# Fitting a nanobody to a lactococcin 972 family bacteriocin

The surface covered by this nanobody is made mostly of β-strands, with aromatic and aliphatic side chains set among small polar ones. It belongs to the target, a lactococcin 972 family bacteriocin from Corynebacterium mastitidis. Nothing has been measured: all structures and effects on binding are computed.

Target sequence: MPTRRKIHRAFIASALSCALVTGGTASALAARVYVDGGTWDYGTNSTHVWSNYHHPSVRHATSAHGKFTAQSGCKGANQWANASAPQRPGVADQSYYRFC

Starting binder: QVQLVESGGGLVQAGGSLRLSCAASGSTSNVPFMGWYRQAPGKERELVAAINFRGLLFYADSVKGRFTISRDNAKNTVYLQMNSLKPEDTAVYYCNFDVLKSRGGGKMFERYWGKGTPVTVSS

Predicted starting complex, target first:
């Protein structure tokens, strides 16, 4: 779980402040961004795609679209919504969050 | 949809150079990451080099000092300049673009792959 961090001016621009993470068998591309008043932690590596979202005041959900669609279900305020799935070689994997 | 086309692969003697190109078509308005991977026969696909939209670079230890990744945002193209090639660099090279989209009150992140371009380095 990445550490929580508040950024007062977080918007689409901070979604591009990404850390490259290298793992044992493959590389990872991961990001933690502040968006729509919440924190979105998403990414892929050679084995998995994931999407985690936390919002302090609004109900929310995430999904990760790999070999199957993993869904967090709708979570209440101030709870993490988490989803992770095995990645698809040669096909676009997707990470998504929404309000509900 | 985004389609990626690699080019520039081929047969080269050890010590030689190749420049790979990967051009994207389709909707590519927000691409935070681009990269090159390679896969040799019988081995797992491995990251070779990556570049983010701000120019932050990553290289695998095996290619540092020999390979250079760059991007041309006007052409939606990422390049891999490969110098001082070794037989161990023989592989199929794949590019990827990671695309960020807005969707229905949220955001979506998608990872696209090219079809691959083979590189053979003979001794």
């Amino acid at each position: 779980m990445p550490t929580r961090r508040k950024i007062h001016r977080a918007f689409i621009a901070s979604a591009l402040s990404c850390a490259l993470v290298t793992g044992g068998t493959a590389s990872a591309l991961a990001a933690r961004v502040y968006v729509d008043g919440g924190t979105w932690d998403y990414g892929t590596n050679s084995t998995h795609v994931w999407s985690n979202y936390h919002h302090p005041s609004v109900r929310h959900a995430t999904s990760a679209h790999g070999k199957f669609t993993a869904q967090s279900g709708c979570k209440g305020a101030n709870q993490w919504a988490n989803a992770s799935a095995p990645q698809r070689p040669g096909v676009a994997d997707q990470s998504y969050y929404r309000f509900c | 949809q985004v389609q990626l086309v690699e080019s520039g692969g081929g047969l080269v003697q050890a010590g030689g150079s190749l420049r790979l190109s990967c051009a994207a078509s389709g909707s590519t308005s927000n691409v935070p990451f681009m990269g090159w991977y390679r896969q040799a026969p019988g081995k797992e696909r491995e990251l070779v080099a990556a570049i983010n939209f701000r120019g932050l670079l990553f290289y695998a230890d095996s290619v540092k000092g020999r390979f250079t990744i760059s991007r041309d945002n006007a052409k939606n193209t990422v390049y891999l300049q490969m110098n001082s090639l070794k037989p161990e660099d023989t592989a199929v090279y794949y590019c990827n673009f990671d695309v960020l989209k807005s969707r229905g009150g949220g955001k979506m992140f998608e990872r696209y792959w090219g079809k691959g371009t083979p590189v053979t380095v003979s001794s």

Numbering is sequential along each chain, with no antibody scheme. The binder's CDR3 loop pairs its backbone with the target's strand around Ser95, while CDR1 and CDR2 lie near target Leu20 and Thr22. Each variant is built on and compared with the working design, the best so far.

## Variant 1

With glycine in place of Ala50 and proline in place of Gly106, is the binder expected to keep, gain or lose binding?

It is likely to lose binding. Ala50 in CDR2 only grazes target Leu20, as Gly106 in CDR3 does target Tyr97, yet the variant has no reliable pose. Proline may overconstrain the loop, though either swap could be responsible.

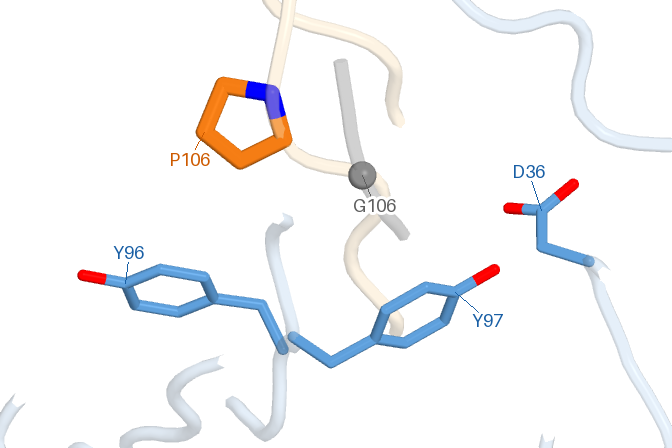
Proline in place of Gly106 near target Asp36, Tyr96 and Tyr97, with the old side chain gray, the new one orange and target residues blue. Here and below, any dashes link polar atoms that lie close in one sampled model; only those that persist from model to model count as bonds in the text.

## Variant 2

Would tryptophan in place of Phe53 and valine in place of Gly105 make the binder hold any differently?

Yes, more weakly, by prediction. Phe53 in CDR2 has no lasting contact, and Gly105 in CDR3 brushes target Tyr97 and Phe99. The variant cannot be placed confidently, so the cause stays open.

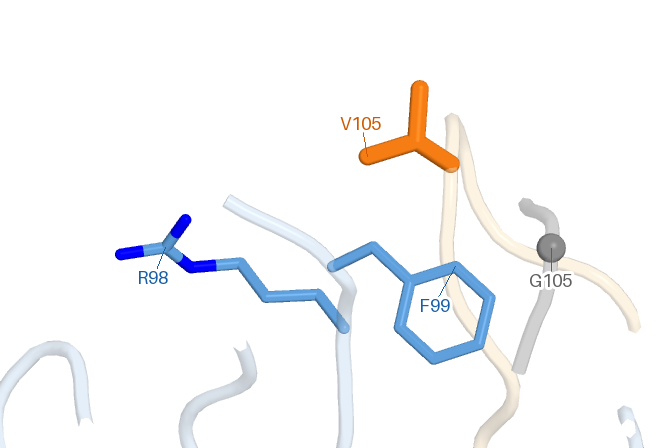
Valine in place of Gly105, near target Arg98 and Phe99.

## Variant 3

Does histidine in place of Asn96 cost the binder affinity?

No, predicted affinity rises, and this becomes the working design. At the base of CDR3, asparagine hardly reaches target Leu29, whereas histidine rests against it, plausibly because a ring offers leucine a broader face. Binder Phe109 also gains target Ser95, while binder Phe33 loses target Cys18.

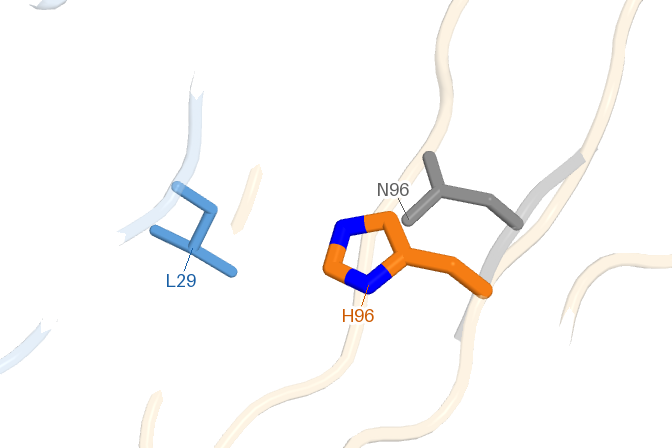
Histidine in place of Asn96, beside target Leu29.

## Variant 4

What would you expect from methionine in place of Leu56 and asparagine in place of Gly106?

Expect much weaker binding. Leu56 in CDR2 has no regular partner, Gly106 skims target Tyr97 and Arg98, and no dependable pose emerges afterwards. This second setback involving Gly106 hints that the loop benefits from glycine's flexibility there.

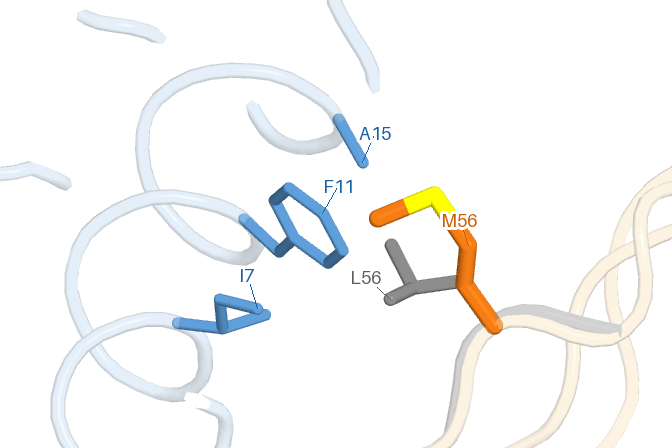
Methionine in place of Leu56, laid onto the earlier design's pose, with target Ile7, Phe11 and Ala15.

## Variant 5

How is the favourability of binding affected by leucine in place of Phe33 and tryptophan in place of Phe109?

The computed favourability falls steeply, and the pose becomes uncertain. Beforehand, Phe33 in CDR1 lies against target Leu29 and Ala31. Phe109 in CDR3 meets target Trp40, Tyr42, Gly43 and Ser95, pairing backbones with the last. Tryptophan may be too bulky there, though it is not tested alone.

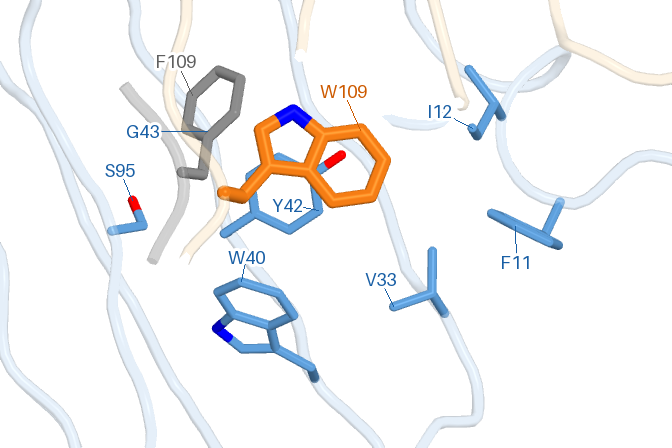
Tryptophan in place of Phe109, with target Trp40, Tyr42, Gly43 and Ser95.

## Variant 6

Do valine in place of Phe109 and tyrosine in place of Glu110 weaken or strengthen the association?

They are predicted to strengthen it, and both enter the working design. Valine gives up target Gly43 but keeps the other contacts, and its β-branched shape may suit the paired strand. Tyrosine leans on target Gln94 without glutamate's hydrogen bond. The pose shifts: binder Tyr37 displaces Phe33 as a partner of target Leu29, and binder Phe53 reaches target Ala13.

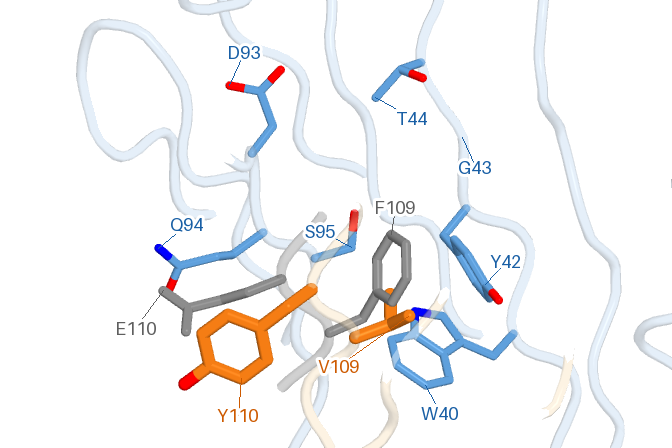
Valine in place of Phe109 and tyrosine in place of Glu110, with target Trp40, Tyr42, Gln94 and Ser95.

## Variant 7

Is binding expected to hold, rise or fall with leucine in place of Phe58, isoleucine in place of Leu100 and valine in place of Gly106?

It is likely to fall. Position 58 in CDR2 loses target Val21, and position 100 in CDR3 keeps target Trp40 but loses Ile12. Val106 settles against target Tyr96 and Arg98, but the pose moves, and hydrogen bonds from the binder's backbone to target Ala26 and Tyr96 disappear. These losses may outweigh the added packing.

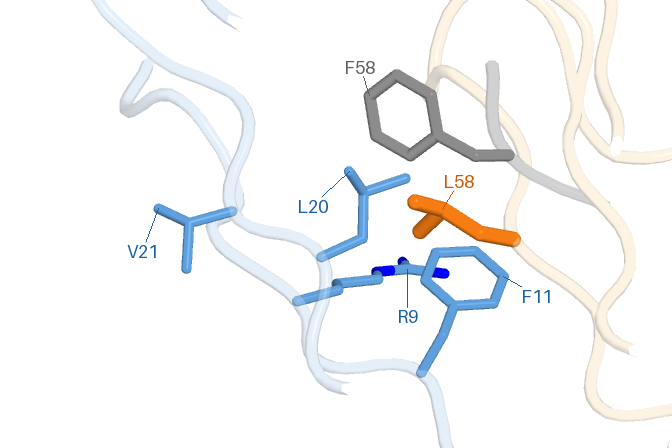
Leucine in place of Phe58, near target Leu20 and Val21.

## Variant 8

Would leucine in place of Phe33 and leucine in place of Arg54 alter binding?

No, predicted binding is essentially the same, so the working design stands. Position 33 trades target Leu20 for Leu29, one hydrophobic partner for another. Position 54 in CDR2 only skims target Ala13 and Ser14 either way. Leucine's tolerance at 33 points to Trp109 as the likelier problem in variant 5.

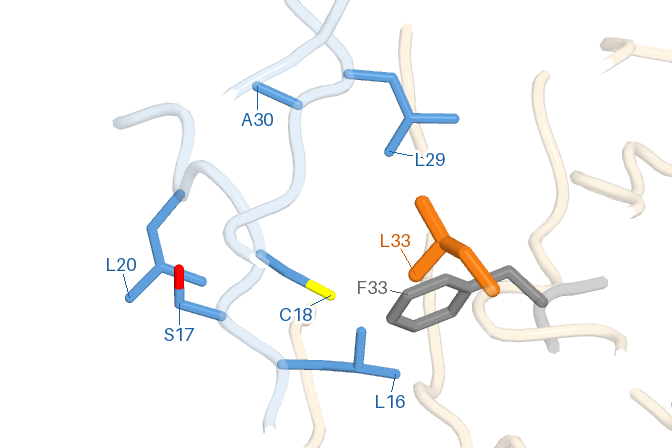
Leucine in place of Phe33, near target Cys18, Leu20 and Leu29.

## Variant 9

Is affinity lost with tryptophan in place of Phe58, glutamine in place of Leu100 and phenylalanine in place of Tyr110?

Yes, predicted affinity drops. Trp58 exchanges target Val21 for Leu20, Thr22 and Ala26, and Phe110 keeps target Gln94. Gln100, however, loses target Ile12 and scarcely meets Trp40. A polar amide on that hydrophobic patch is a plausible cause, though unproven.

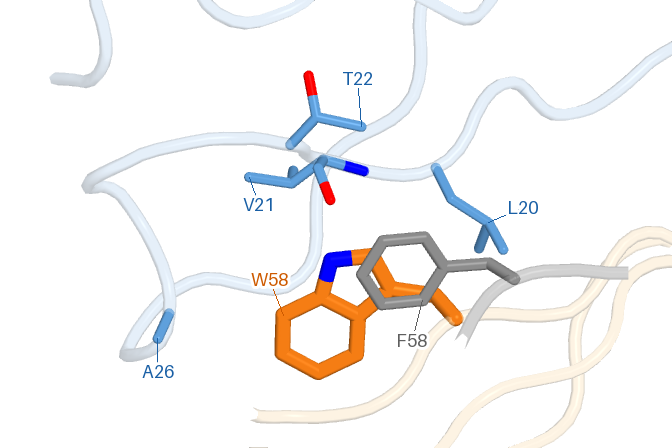
Tryptophan in place of Phe58, with target Leu20, Val21, Thr22 and Ala26.

## Variant 10

What would you expect from glutamate in place of Tyr110?

Expect roughly unchanged binding, so tyrosine stays. Glutamate restores the hydrogen bond to target Gln94, while binder Tyr37 and Phe53 lose their target contacts. Since this reversal costs little, Val109 probably accounts for the gain in variant 6.

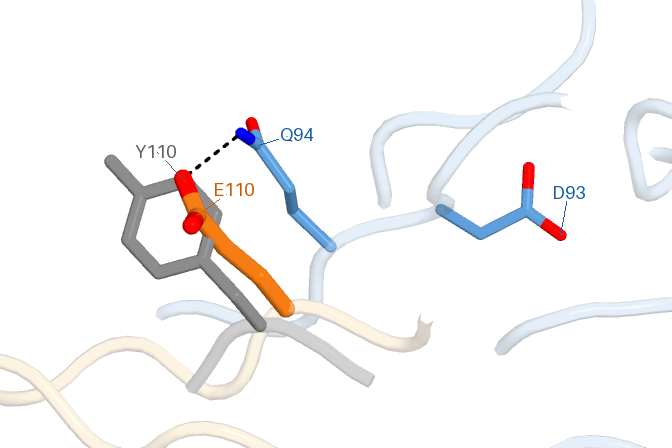
Glutamate in place of Tyr110, near target Asp93 and Gln94.

## Variant 11

How does phenylalanine in place of Tyr112 affect the favourability of binding?

It is predicted to be about the same, and the swap is not kept. Without its hydroxyl, this CDR3 ring no longer sits steadily on target Ala92, a contact that appears to matter little.

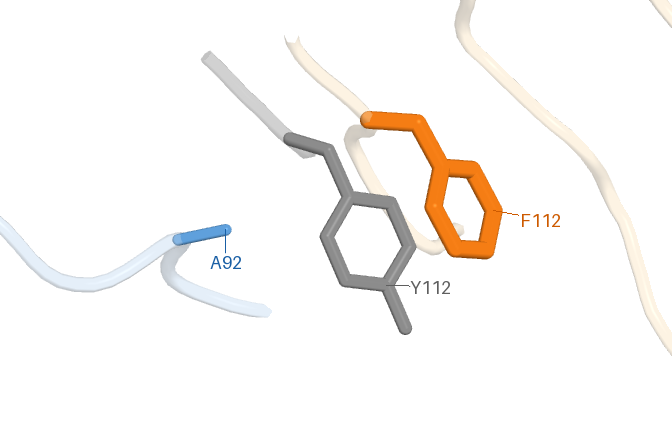
Phenylalanine in place of Tyr112, near target Ala92.

## Variant 12

Do aspartate in place of Phe33, glycine in place of Arg103 and glycine in place of Arg111 weaken or strengthen the association?

They greatly weaken the modelled association, leaving no trustworthy pose. Beforehand, Phe33 covers target Leu20, and the backbone of Arg103 hydrogen-bonds to target Tyr96. Arg111 lies along target Tyr42, Gly43 and Thr44 and pairs backbones with target Asp93. A charge on a hydrophobic patch and a floppier CDR3 could each do harm.

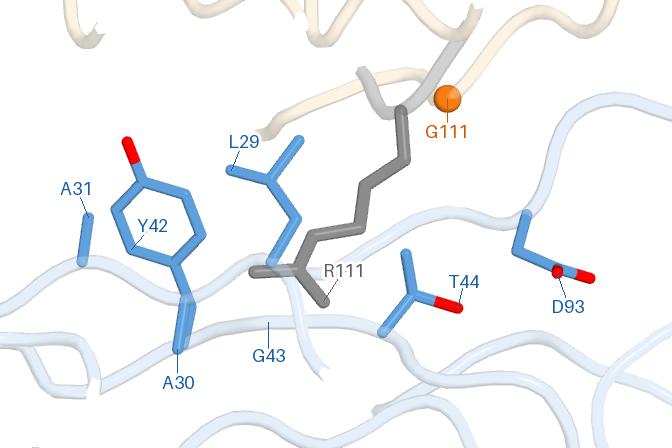
Glycine in place of Arg111, near target Tyr42, Gly43, Thr44 and Asp93.

## Variant 13

Should threonine in place of Asn52 and glutamate in place of Tyr110 keep, raise or lower binding?

They are likely to keep it, and neither is adopted. Thr52 in CDR2 touches target Cys18, where asparagine has no consistent partner, and Glu110 again hydrogen-bonds to target Gln94. Binder Phe53 loses target Ala13, perhaps offsetting these additions.

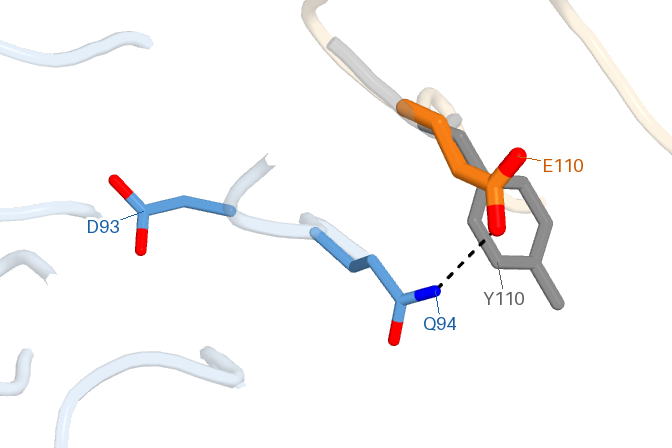
Glutamate in place of Tyr110, beside target Asp93 and Gln94.

## Variant 14

Would tryptophan in place of Leu56 and histidine in place of Arg111 make any difference to binding?

Yes, it is predicted to be much stronger, and both join the working design. Histidine preserves arginine's contacts, adds packing with target Asp93 and Gln94, and hydrogen-bonds to target Ser95. Its compact, polar ring seems to fit between the target's strands. Trp56 merely brushes target Ala19, making histidine the likelier contributor, although the swaps are not separated.

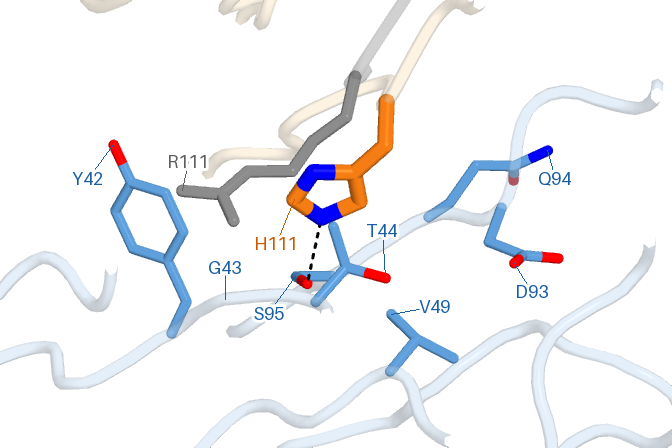
Histidine in place of Arg111, with target Tyr42, Thr44, Asp93, Gln94 and Ser95.

## Variant 15

Does the binder lose affinity with isoleucine in place of Phe33, serine in place of Trp56 and lysine in place of Gly105?

No, it gains predicted affinity, and all three are carried forward. Where phenylalanine meets only target Leu29, isoleucine also nestles against Cys18, Leu20 and Ala31. Ser56 remains marginal, just reaching target Leu20. Lys105 turns a glancing contact with target Phe99 into a backbone hydrogen bond. Elsewhere, binder Ala50 gains target Leu29 and binder Asp98 hydrogen-bonds to target Tyr42. Better hydrophobic fit and longer strand pairing may both contribute.

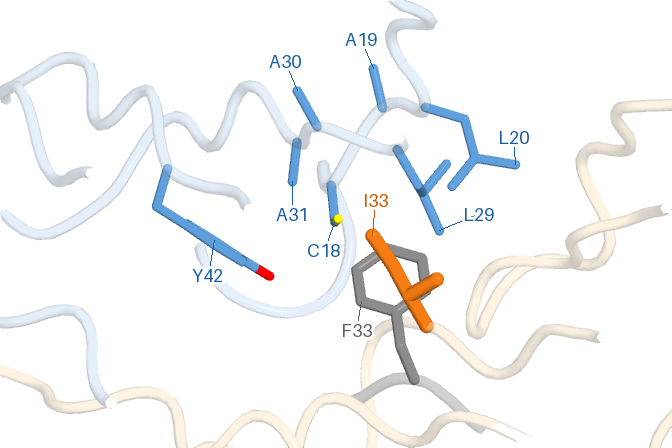
Isoleucine in place of Phe33, with target Cys18, Leu20, Leu29 and Ala31.

## Variant 16

What would you expect from glutamine in place of Ile51 and leucine in place of Val109?

Expect weaker binding, most likely, so neither is kept. Position 51 in CDR2 loses its faint contact with target Leu20. Leu109 retains valine's contacts with target Trp40, Tyr42 and Ser95, but binder Leu47 and Ala50 come off target Leu29. The contacts do not reveal which swap is responsible.

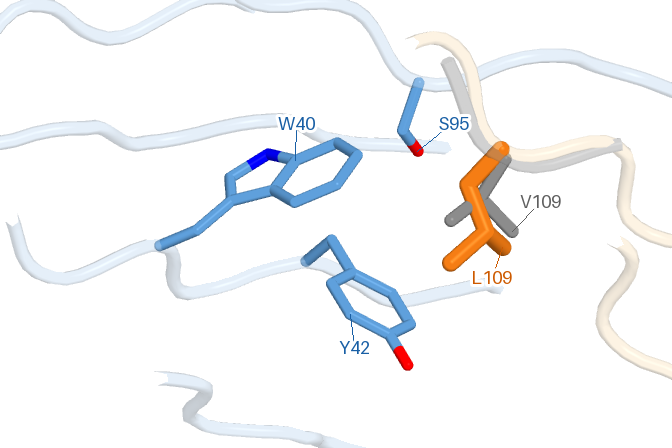
Leucine in place of Val109, with target Trp40, Tyr42 and Ser95.

## What this target wants from a binder

The best design is variant 15, with a confidently modelled interface and far better predicted binding than the start.

Final binder: QVQLVESGGGLVQAGGSLRLSCAASGSTSNVPIMGWYRQAPGKERELVAAINFRGSLFYADSVKGRFTISRDNAKNTVYLQMNSLKPEDTAVYYCHFDVLKSRGKGKMVYHYWGKGTPVTVSS

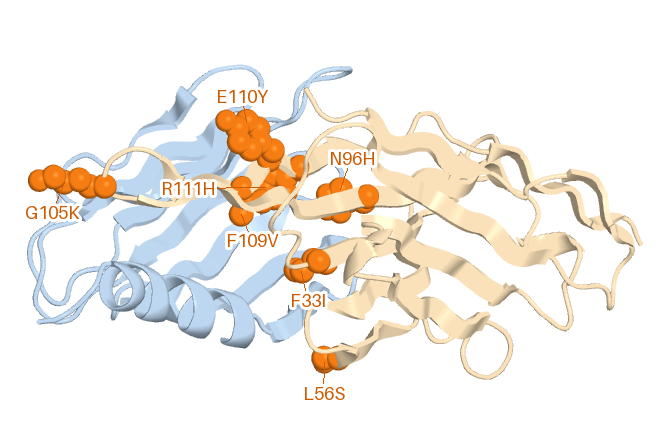
The whole final complex, target pale blue and binder pale orange, with side chains that differ from the start as orange spheres.

The predictions favor a CDR3 that runs along the target's strand, with binder Lys105, Lys107, Val109 and His111 pairing backbones with target Phe99, Tyr97, Ser95 and Asp93. Compact valine suits 109, against target Trp40 and Tyr42, and histidine at 111 offers both packing and a hydrogen bond. Binder Lys107 adds a salt bridge to target Asp36, and Leu100 supplies a hydrophobic partner for target Phe11 and Trp40.

Around target Leu20 and Leu29, they favor hydrophobic cover from binder Ile33, Leu47 and Ala50, with Phe58 nearby on target Thr22. Histidine at 96 is the one gain from a lone swap. Positions 54, 110 and 112 appear tolerant.

On the evidence of combined swaps only, the predictions argue against replacing Gly106, or placing tryptophan at 109, aspartate at 33, glutamine at 100 or glycine at 111.